# Fitting a Nanobody to a Winged Helix-Turn-Helix Regulator

One leucine, set in a helix near the end of the target chain, is touched by two loops of our starting nanobody. The target is a winged helix-turn-helix transcriptional regulator, possibly just one domain of it. Every structure and binding effect here is computed, and none is measured.

Target: MDTMQKLSQERVEFAANMFKLLGHPLRLRIVELLDLQGEMTVTEIQTAVEEPQSTVSIYLNRMKTVGLLTSRREGNQSFYTLAEPKLRTLLDCLRGCPLDE

Starting nanobody: QVQLVESGGGLVQAGGSLRLSCAASGYTSSIGAMGWFRQAPGKEREGVAAMLIRNGETLYADSVKGRFTISRDKGKNTVYLQMDSLKPEDTATYYCAAFFRTRSGRLDVQWGQGTQVTVSS

Computed backbone of the complex, before any changes:
């Protein structure tokens, strides 16, 4: 354990559940966008993934329900972010990025 | 570019075993994880098992824990999925996946062509 932090048991269980859900290309793309951008409105996400708003809204709501995303409302807009820091750790592990090398 | 070569699918009776393999070649230094997804007719593709290349940690879907084992050759980008105690619900097209970091730092995935696993009762 000299070049990458070992995942705790709780984080491994979280990662496994989230890995199962990342098999859908649209879900994976949305998670990656939010990791890069931090926070996005539904319209910004829709534009980036080039899908109808109804499709994007359904996916965002499902992803929020299962704990991938969280949202806040400001005026007429909903803003989405990644729900947990553990998800970013999973994405880093999948990318092979060293944590402290 | 990364290429994935899969093998090992087939037809097997319930309770039987199969071993899938997937070899990565080409520009493999950017691969951070390799693993397996599956897709049954009418269902979404779902993650089955993955191995984090750097430290060897494994991830398993709850439905396959204790029955499936992901492993790799030391020093190589070849992964295996040993599937034991197979059930009819394991019937699916199995896809090897390699997760990698693009030059811009994004996470991307390369898929294999898929191999059919059919488990009959």
């Amino acid at each position: 354990m000299d070049t990458m932090q070992k995942l705790s048991q709780e984080r491994v269980e979280f990662a496994a559940n989230m890995f199962k859900l990342l098999g859908h290309p649209l879900r994976l793309r949305i998670v990656e966008l939010l990791d890069l951008q931090g926070e996005m409105t539904v319209t910004e996400i829709q534009t980036a993934v080039e899908e109808p708003q109804s499709t994007v809204s359904i996916y965002l709501n499902r992803m929020k329900t299962v704990g991938l995303l969280t949202s806040r409302r400001e005026g007429n807009q909903s803003f989405y972010t990644l729900a947990e820091p553990k998800l970013r750790t999973l994405l880093d592990c999948l990318r092979g990025c060293p944590l402290d090398e | 570019q990364v290429q994935l070569v899969e093998s090992g699918g087939g037809l097997v009776q319930a309770g039987g075993s199969l071993r899938l393999s997937c070899a990565a070649s080409g520009y493999t230094s950017s691969i951070g994880a390799m693993g397996w997804f599956r897709q049954a007719p009418g269902k979404e593709r779902e993650g089955v098992a993955a191995m984090l290349i750097r430290n060897g940690e494994t991830l398993y879907a709850d439905s396959v824990k204790g029955r499936f084992t992901i492993s790799r050759d030391k020093g190589k980008n070849t992964v295996y999925l040993q599937m034991d105690s197979l059930k009819p619900e394991d019937t699916a097209t199995y896809y090897c996946a390699a997760f990698f970091r693009t030059r811009s730092g994004r996470l991307d995935v390369q898929w294999g062509q898929g191999t059919q696993v059919t488990v009959s009762s």

Numbering runs sequentially along each chain, with no antibody scheme. That leucine is the target's Leu94, met by the binder's Ala33 in CDR1 and Phe99 and Leu107 in CDR3. Each step makes substitutions in the template, the best design so far, and compares the result with it.

## CDR1 and CDR3 beside Leu94

Step 1. What is G32W likely to do to binding?

Prediction: likely diminish it. The binder's Gly32, in CDR1, grazes the target from Cys93 to Gly96. With tryptophan, no reliable pose emerges, perhaps because there is no room for an indole ring. Glycine stays.

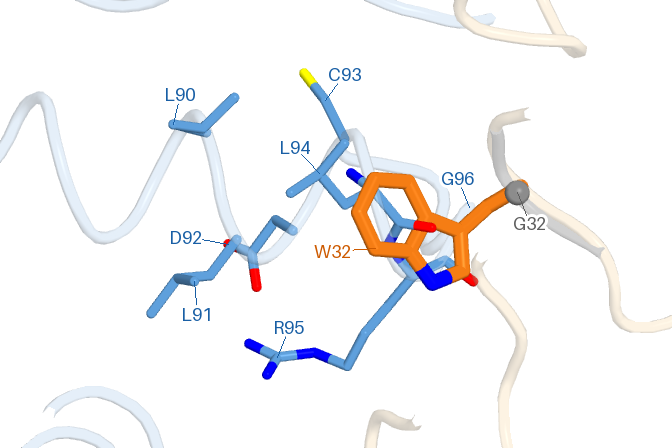
G32W laid onto the earlier pose near target Cys93 to Gly96, with the old side chain gray, the new one orange and target residues blue. Each close-up shows one of several predicted models, with close polar atoms joined by dashes; the text goes by what most predictions agree on, which may be fewer bonds.

Step 2. Are G105D and L107V together likely to strengthen binding?

Prediction: no, they probably weaken it. In CDR3, Gly105 skims the target's Glu32 and Arg95, while Leu107 rests on Leu94 and Arg95 and hydrogen-bonds to Glu32 through its backbone. The variant cannot be placed with confidence. Aspartate may repel Glu32, or valine may be too short, but the effects are inseparable. Neither is kept.

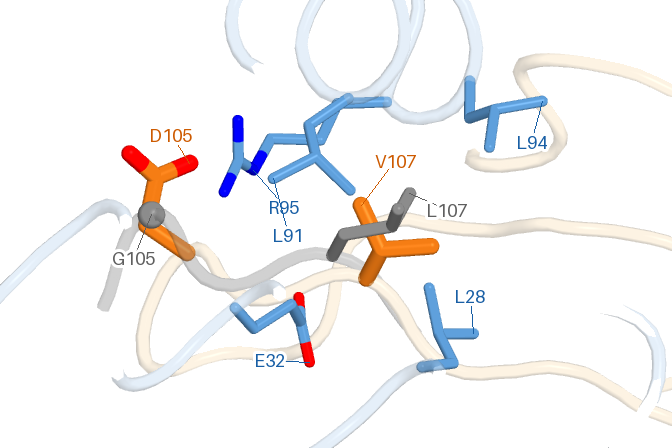
G105D and L107V near target Glu32, Leu94 and Arg95.

## CDR2 and the hydrophobic face

Step 3. Does N55S weaken binding?

Prediction: no, it strengthens it. Neither asparagine nor serine at this CDR2 position holds a lasting contact with the target, so the contacts leave the gain unexplained. Ser55 joins the template.

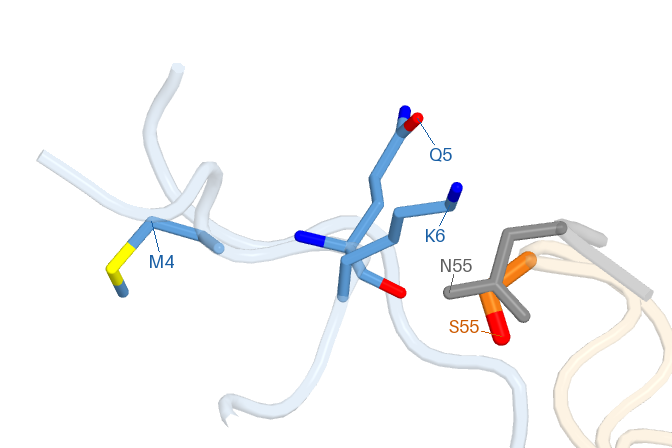
N55S with target Met4, Gln5 and Lys6.

Step 4. Would ordering F99W give me a better binder than I have now?

Prediction: yes, a better binder. Phe99 in CDR3 lies against the target's Phe19, Leu28 and Leu94. Tryptophan keeps Leu94, settles on Leu22 and hydrogen-bonds to that residue's backbone. The indole probably suits this spot because it pairs a broad hydrophobic face with an NH donor that phenylalanine lacks.

The binder also shifts, gaining contacts with the target's Val12, Cys97 and Pro98, while its Glu44 loses a salt bridge to target Arg27. Trp99 is carried forward.

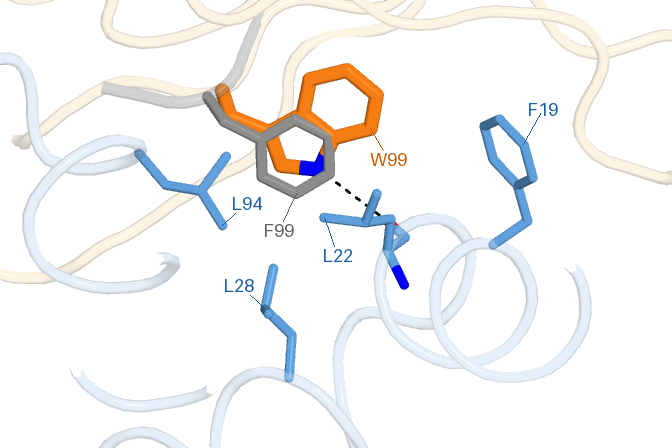
F99W among target Phe19, Leu22, Leu28 and Leu94.

Step 5. Which direction does binding move with A33P and R54P together?

Prediction: upward. Ala33 in CDR1 now only brushes the target's Leu94, whereas proline sits against both Leu94 and Cys97. In CDR2, Arg54 gives up its Cys97 contact and a salt bridge to Asp100, and Pro54 merely grazes Cys93.

The pose moves again, and the target's C-terminal tail picks up hydrogen bonds: Asp100 with the backbone of binder Val2, and Glu101 with that of Gly26. The prolines may stiffen their loops helpfully, though this step cannot divide the credit. Both enter the template.

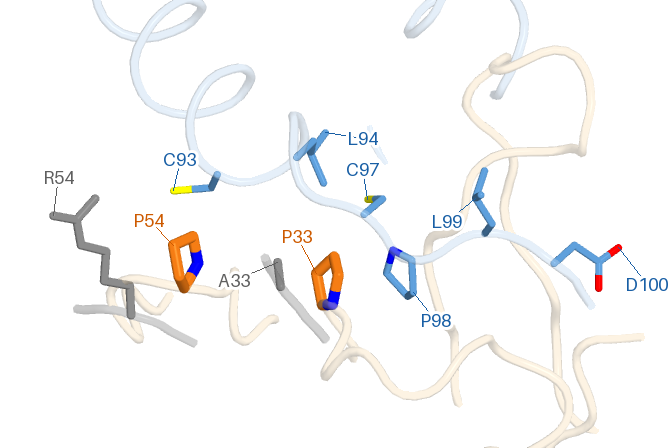
A33P and R54P near target Cys93, Leu94, Cys97 and Asp100.

## The target's tail and the helix before it

Step 6. Is the variant with L59I and R101Y better, worse or the same as the template?

Prediction: much worse. In CDR2, isoleucine keeps Leu59's contact with target Phe19 and adds Ala15. In CDR3, Arg101 forms a salt bridge with target Glu32 and backbone hydrogen bonds with Pro98 and Asp100. Tyrosine preserves those backbone bonds and leans on Arg95 and Cys97, but loses the salt bridge. The missing charge is a plausible cause, although Ile59 may contribute. Both are dropped.

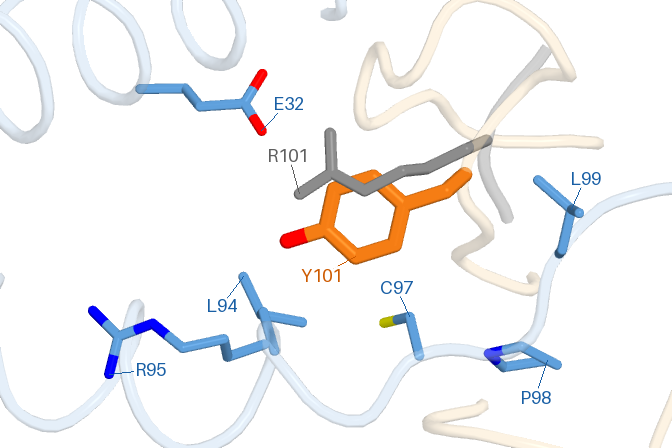
R101Y near target Glu32, Arg95, Cys97 and Pro98.

Step 7. What is R101S likely to do to binding?

Prediction: likely diminish it sharply. Serine makes only glancing contacts, losing both the Glu32 salt bridge and the backbone bonds to the target's tail. The binder's Val2 and Gly26 let go of the tail too. Arginine's reach and charge appear to support the whole arrangement, so it stays.

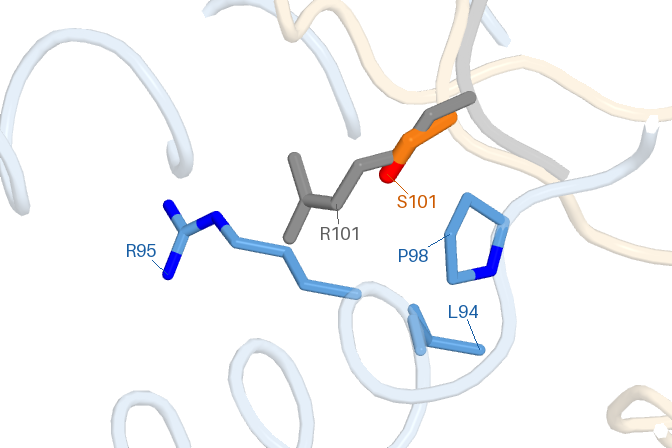
R101S near target Leu94, Arg95 and Pro98, with the old binder laid onto the new pose.

Step 8. Is P33Y likely to strengthen binding?

Prediction: no, it probably weakens it greatly. Tyrosine retains the target's Leu94 but trades Cys97 for Met18. The binder shifts, its Val2 and Gly26 lose their tail bonds, and its Arg101 ends up beside the like-charged target Arg95. The ring seems too large for proline's niche, and Pro33 remains.

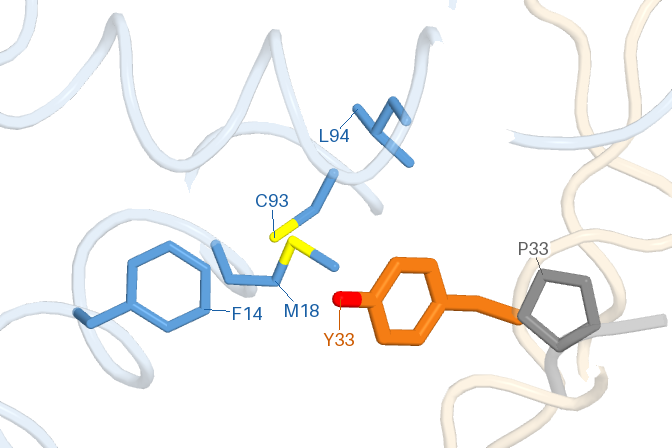
P33Y near target Met18 and Leu94, with the old binder laid onto the new pose.

Step 9. Does I53L weaken binding?

Prediction: no, binding looks unaffected. Either side chain at this CDR2 position only just reaches the target's Cys93, so rearranging a hydrophobic branch probably matters little. The template keeps Ile53.

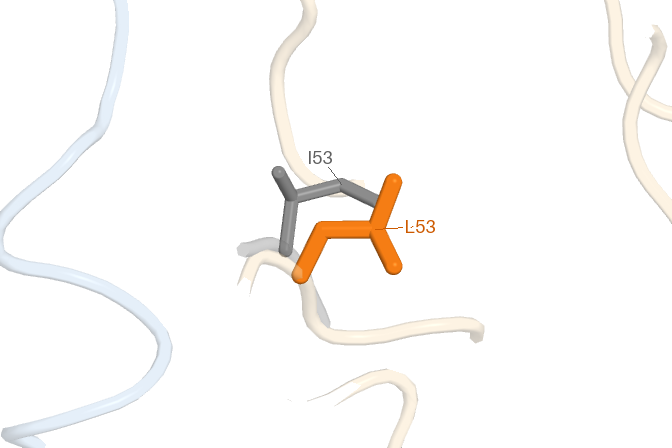
I53L, with no target residue close enough to draw.

## CDR3 from Leu22 to Glu50

Step 10. Would ordering L107Y give me a better binder?

Prediction: no, a far worse one. The template's Leu107 nestles against the target's Glu32, Leu94 and Cys97, and its backbone hydrogen-bonds to Arg29. Tyrosine keeps the packing and adds Leu28, but the hydrogen bond disappears. The ring may push the backbone out of place. Leucine stays.

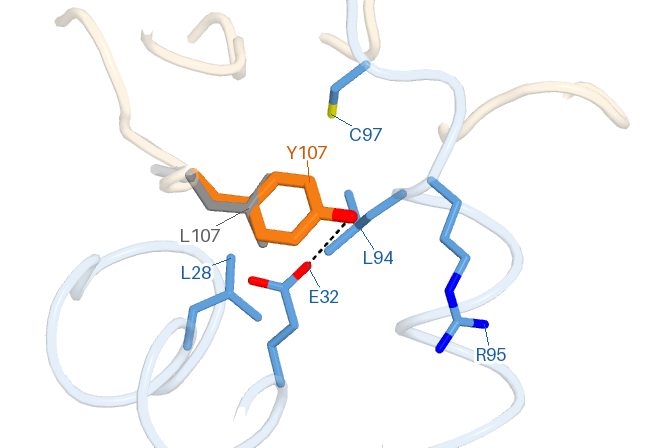
L107Y among target Leu28, Glu32, Leu94 and Cys97.

Step 11. Which direction does binding move with R106N?

Prediction: nowhere; it stays about flat. The binder's Arg106 forms a salt bridge with target Glu50 and hydrogen-bonds to the backbones of Ala48 and Val49, but it also lies against the positive Arg29. Asparagine retains only the Arg29 packing. Lost attraction and relieved repulsion may cancel, and the template is unchanged.

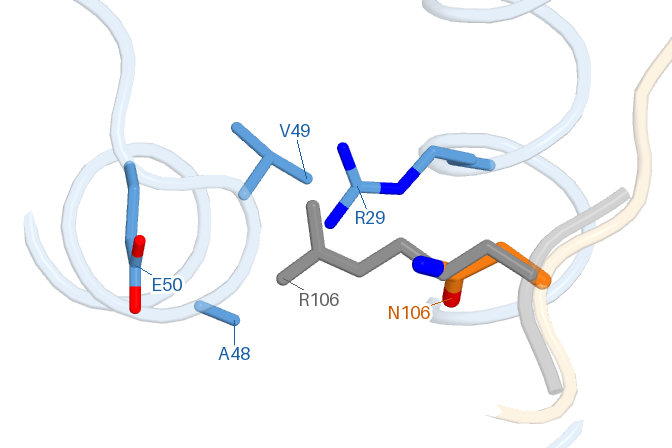
R106N near target Arg29, Ala48, Val49 and Glu50.

Step 12. Is R106A better, worse or the same as the template?

Prediction: about the same. Alanine also touches just the target's Arg29. Since even a methyl group suffices, arginine's polar contacts seem to bring little net benefit here. Arg106 stays, as nothing is gained.

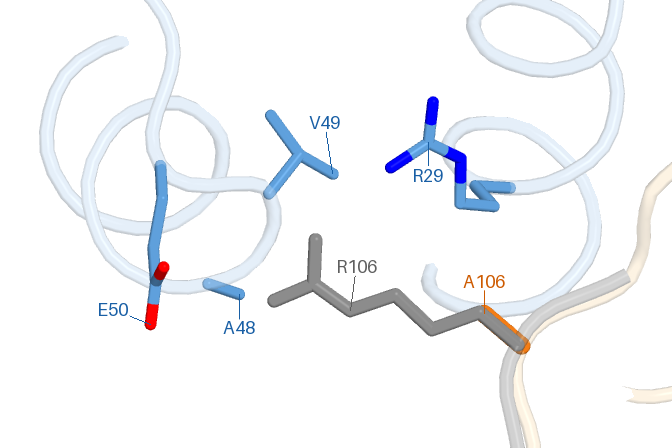
R106A near target Arg29, Ala48, Val49 and Glu50.

Step 13. What is W99I likely to do to binding?

Prediction: likely diminish it severely. Isoleucine can neither supply tryptophan's hydrogen bond to the target's Leu22 backbone nor match its broad cover of Leu22 and Leu94, and no dependable pose is found. Hydrophobicity alone appears insufficient, so Trp99 remains.

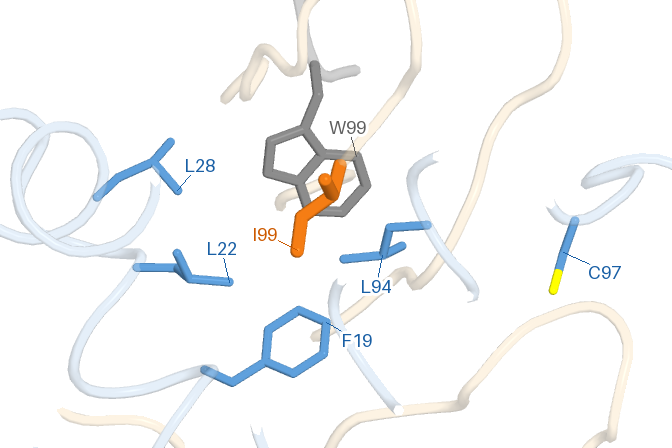
W99I among target Phe19, Leu22, Leu28 and Leu94.

Step 14. Is L107W likely to strengthen binding?

Prediction: no, it probably weakens it greatly. Tryptophan reaches the target's Leu28 and keeps Leu94 and Cys97, but loses Glu32 and the Arg29 hydrogen bond. The binder repositions, finding new contacts with target Phe14, Leu22 and Pro98 while its Val2 and Gly26 release the tail. Excess bulk is the likely problem, and the substitution is discarded.

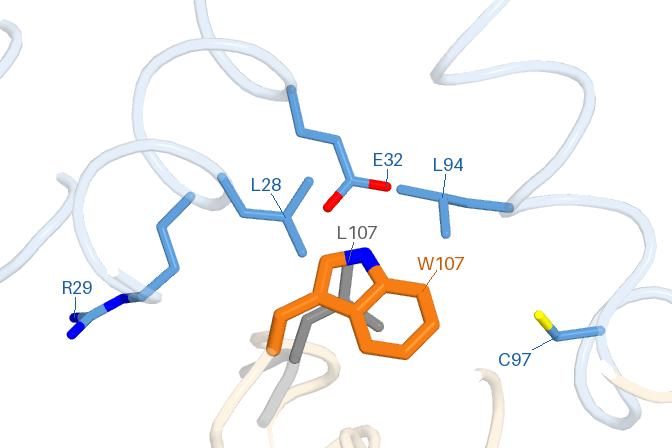
L107W among target Leu28, Arg29, Glu32, Leu94 and Cys97.

## Around Cys97 and Pro98

Step 15. Does P33A weaken binding?

Prediction: yes, it does. Restoring alanine removes the contact with target Cys97 and leaves only a light touch on Leu94. The pose shifts, and the tail bonds from binder Val2 and Gly26 vanish. Because Pro54 is still present, this isolates a contribution from Pro33, whose compact, rigid ring seems to fit where alanine is too small and tyrosine too big. Proline stays.

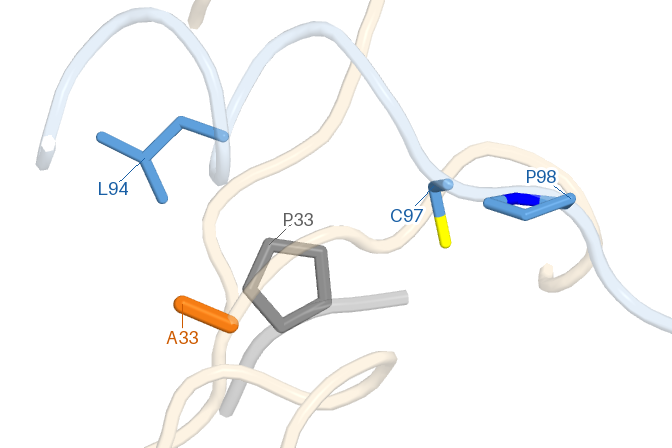
P33A beside target Leu94, Cys97 and Pro98.

Step 16. Would ordering R101F give me a better binder?

Prediction: no, a much worse one. Phenylalanine cannot replace arginine's salt bridge with target Glu32, and the complex has no trustworthy pose. Small and aromatic replacements alike fare badly, which points to a need for the long, positive side chain. Arg101 is retained.

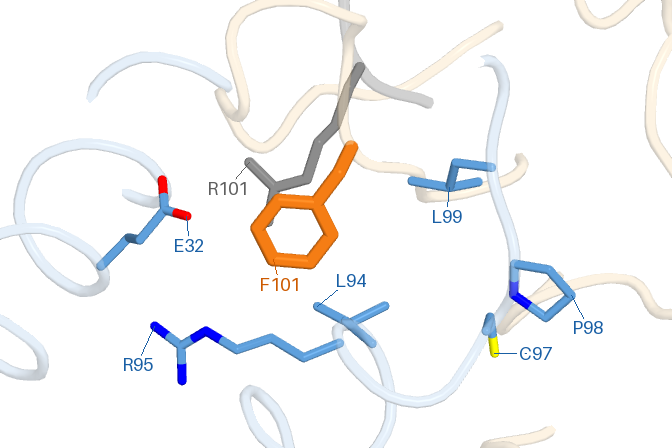
R101F near target Glu32, Arg95, Cys97 and Pro98.

Step 17. Which direction does binding move with S30A?

Prediction: it stays essentially level. Serine and alanine at this CDR1 position both rest on the target's Pro98, suggesting that the hydroxyl adds little. The template keeps Ser30.

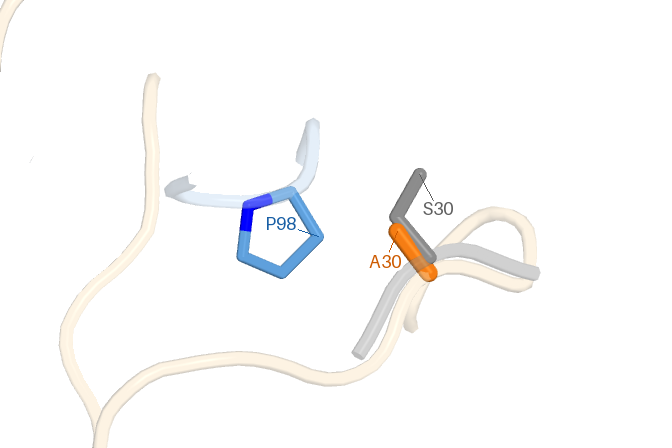
S30A against target Pro98.

Step 18. Is L107F better, worse or the same as the template?

Prediction: worse. Phenylalanine keeps leucine's packing partners and adds the target's Leu28, but the Arg29 hydrogen bond goes, and binder Trp99 loses touch with Leu94. The penalty is milder than with the larger tyrosine or tryptophan, consistent with a crowded site. Leu107 stays.

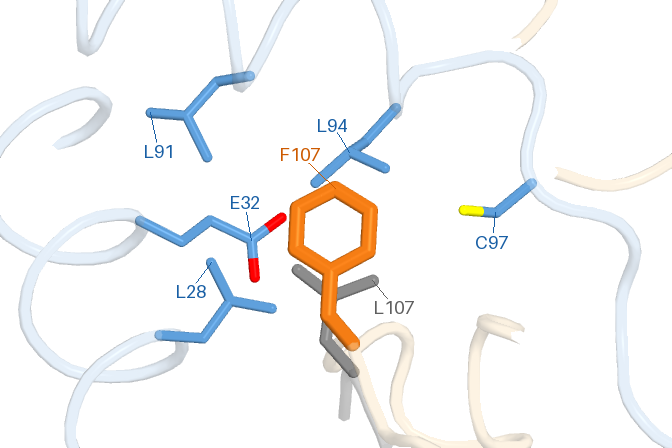
L107F among target Leu28, Glu32, Leu94 and Cys97.

## What this target wants

The best design is the template from step 5, carrying A33P, R54P, N55S and F99W. It is predicted to bind far better than the starting nanobody, with a confidently modelled interface.

Final nanobody: QVQLVESGGGLVQAGGSLRLSCAASGYTSSIGPMGWFRQAPGKEREGVAAMLIPSGETLYADSVKGRFTISRDKGKNTVYLQMDSLKPEDTATYYCAAWFRTRSGRLDVQWGQGTQVTVSS

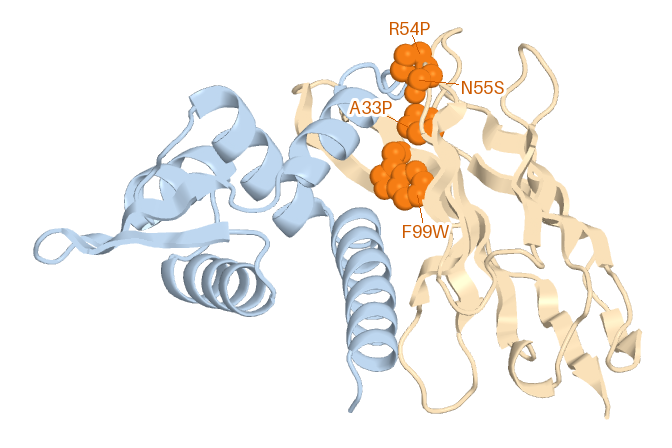
The final complex, target pale blue and binder pale orange, with side chains that differ from the start as orange spheres.

The predictions favor a closely fitted hydrophobic cluster around the target's Leu94. On the binder, that means tryptophan at 99 to cover Leu22 and bond to its backbone, compact proline at 33 against Cys97, and leucine at 107 with its backbone bonded to Arg29. They also favor arginine at 101, which pairs with target Glu32 and joins binder Val2 and Gly26 in holding the tail.

Ser55 is favored for reasons the contacts do not reveal, and Pro54 is never tested alone. Binder positions 30, 53 and 106 tolerate the substitutions tried. The predictions argue against tryptophan at 32, aromatic rings at 107, tyrosine or alanine at 33, isoleucine at 99 and an uncharged residue at 101. Extra hydrophobic contact is not expected to pay when it displaces the bonds to the target's Arg29, Glu32 or tail.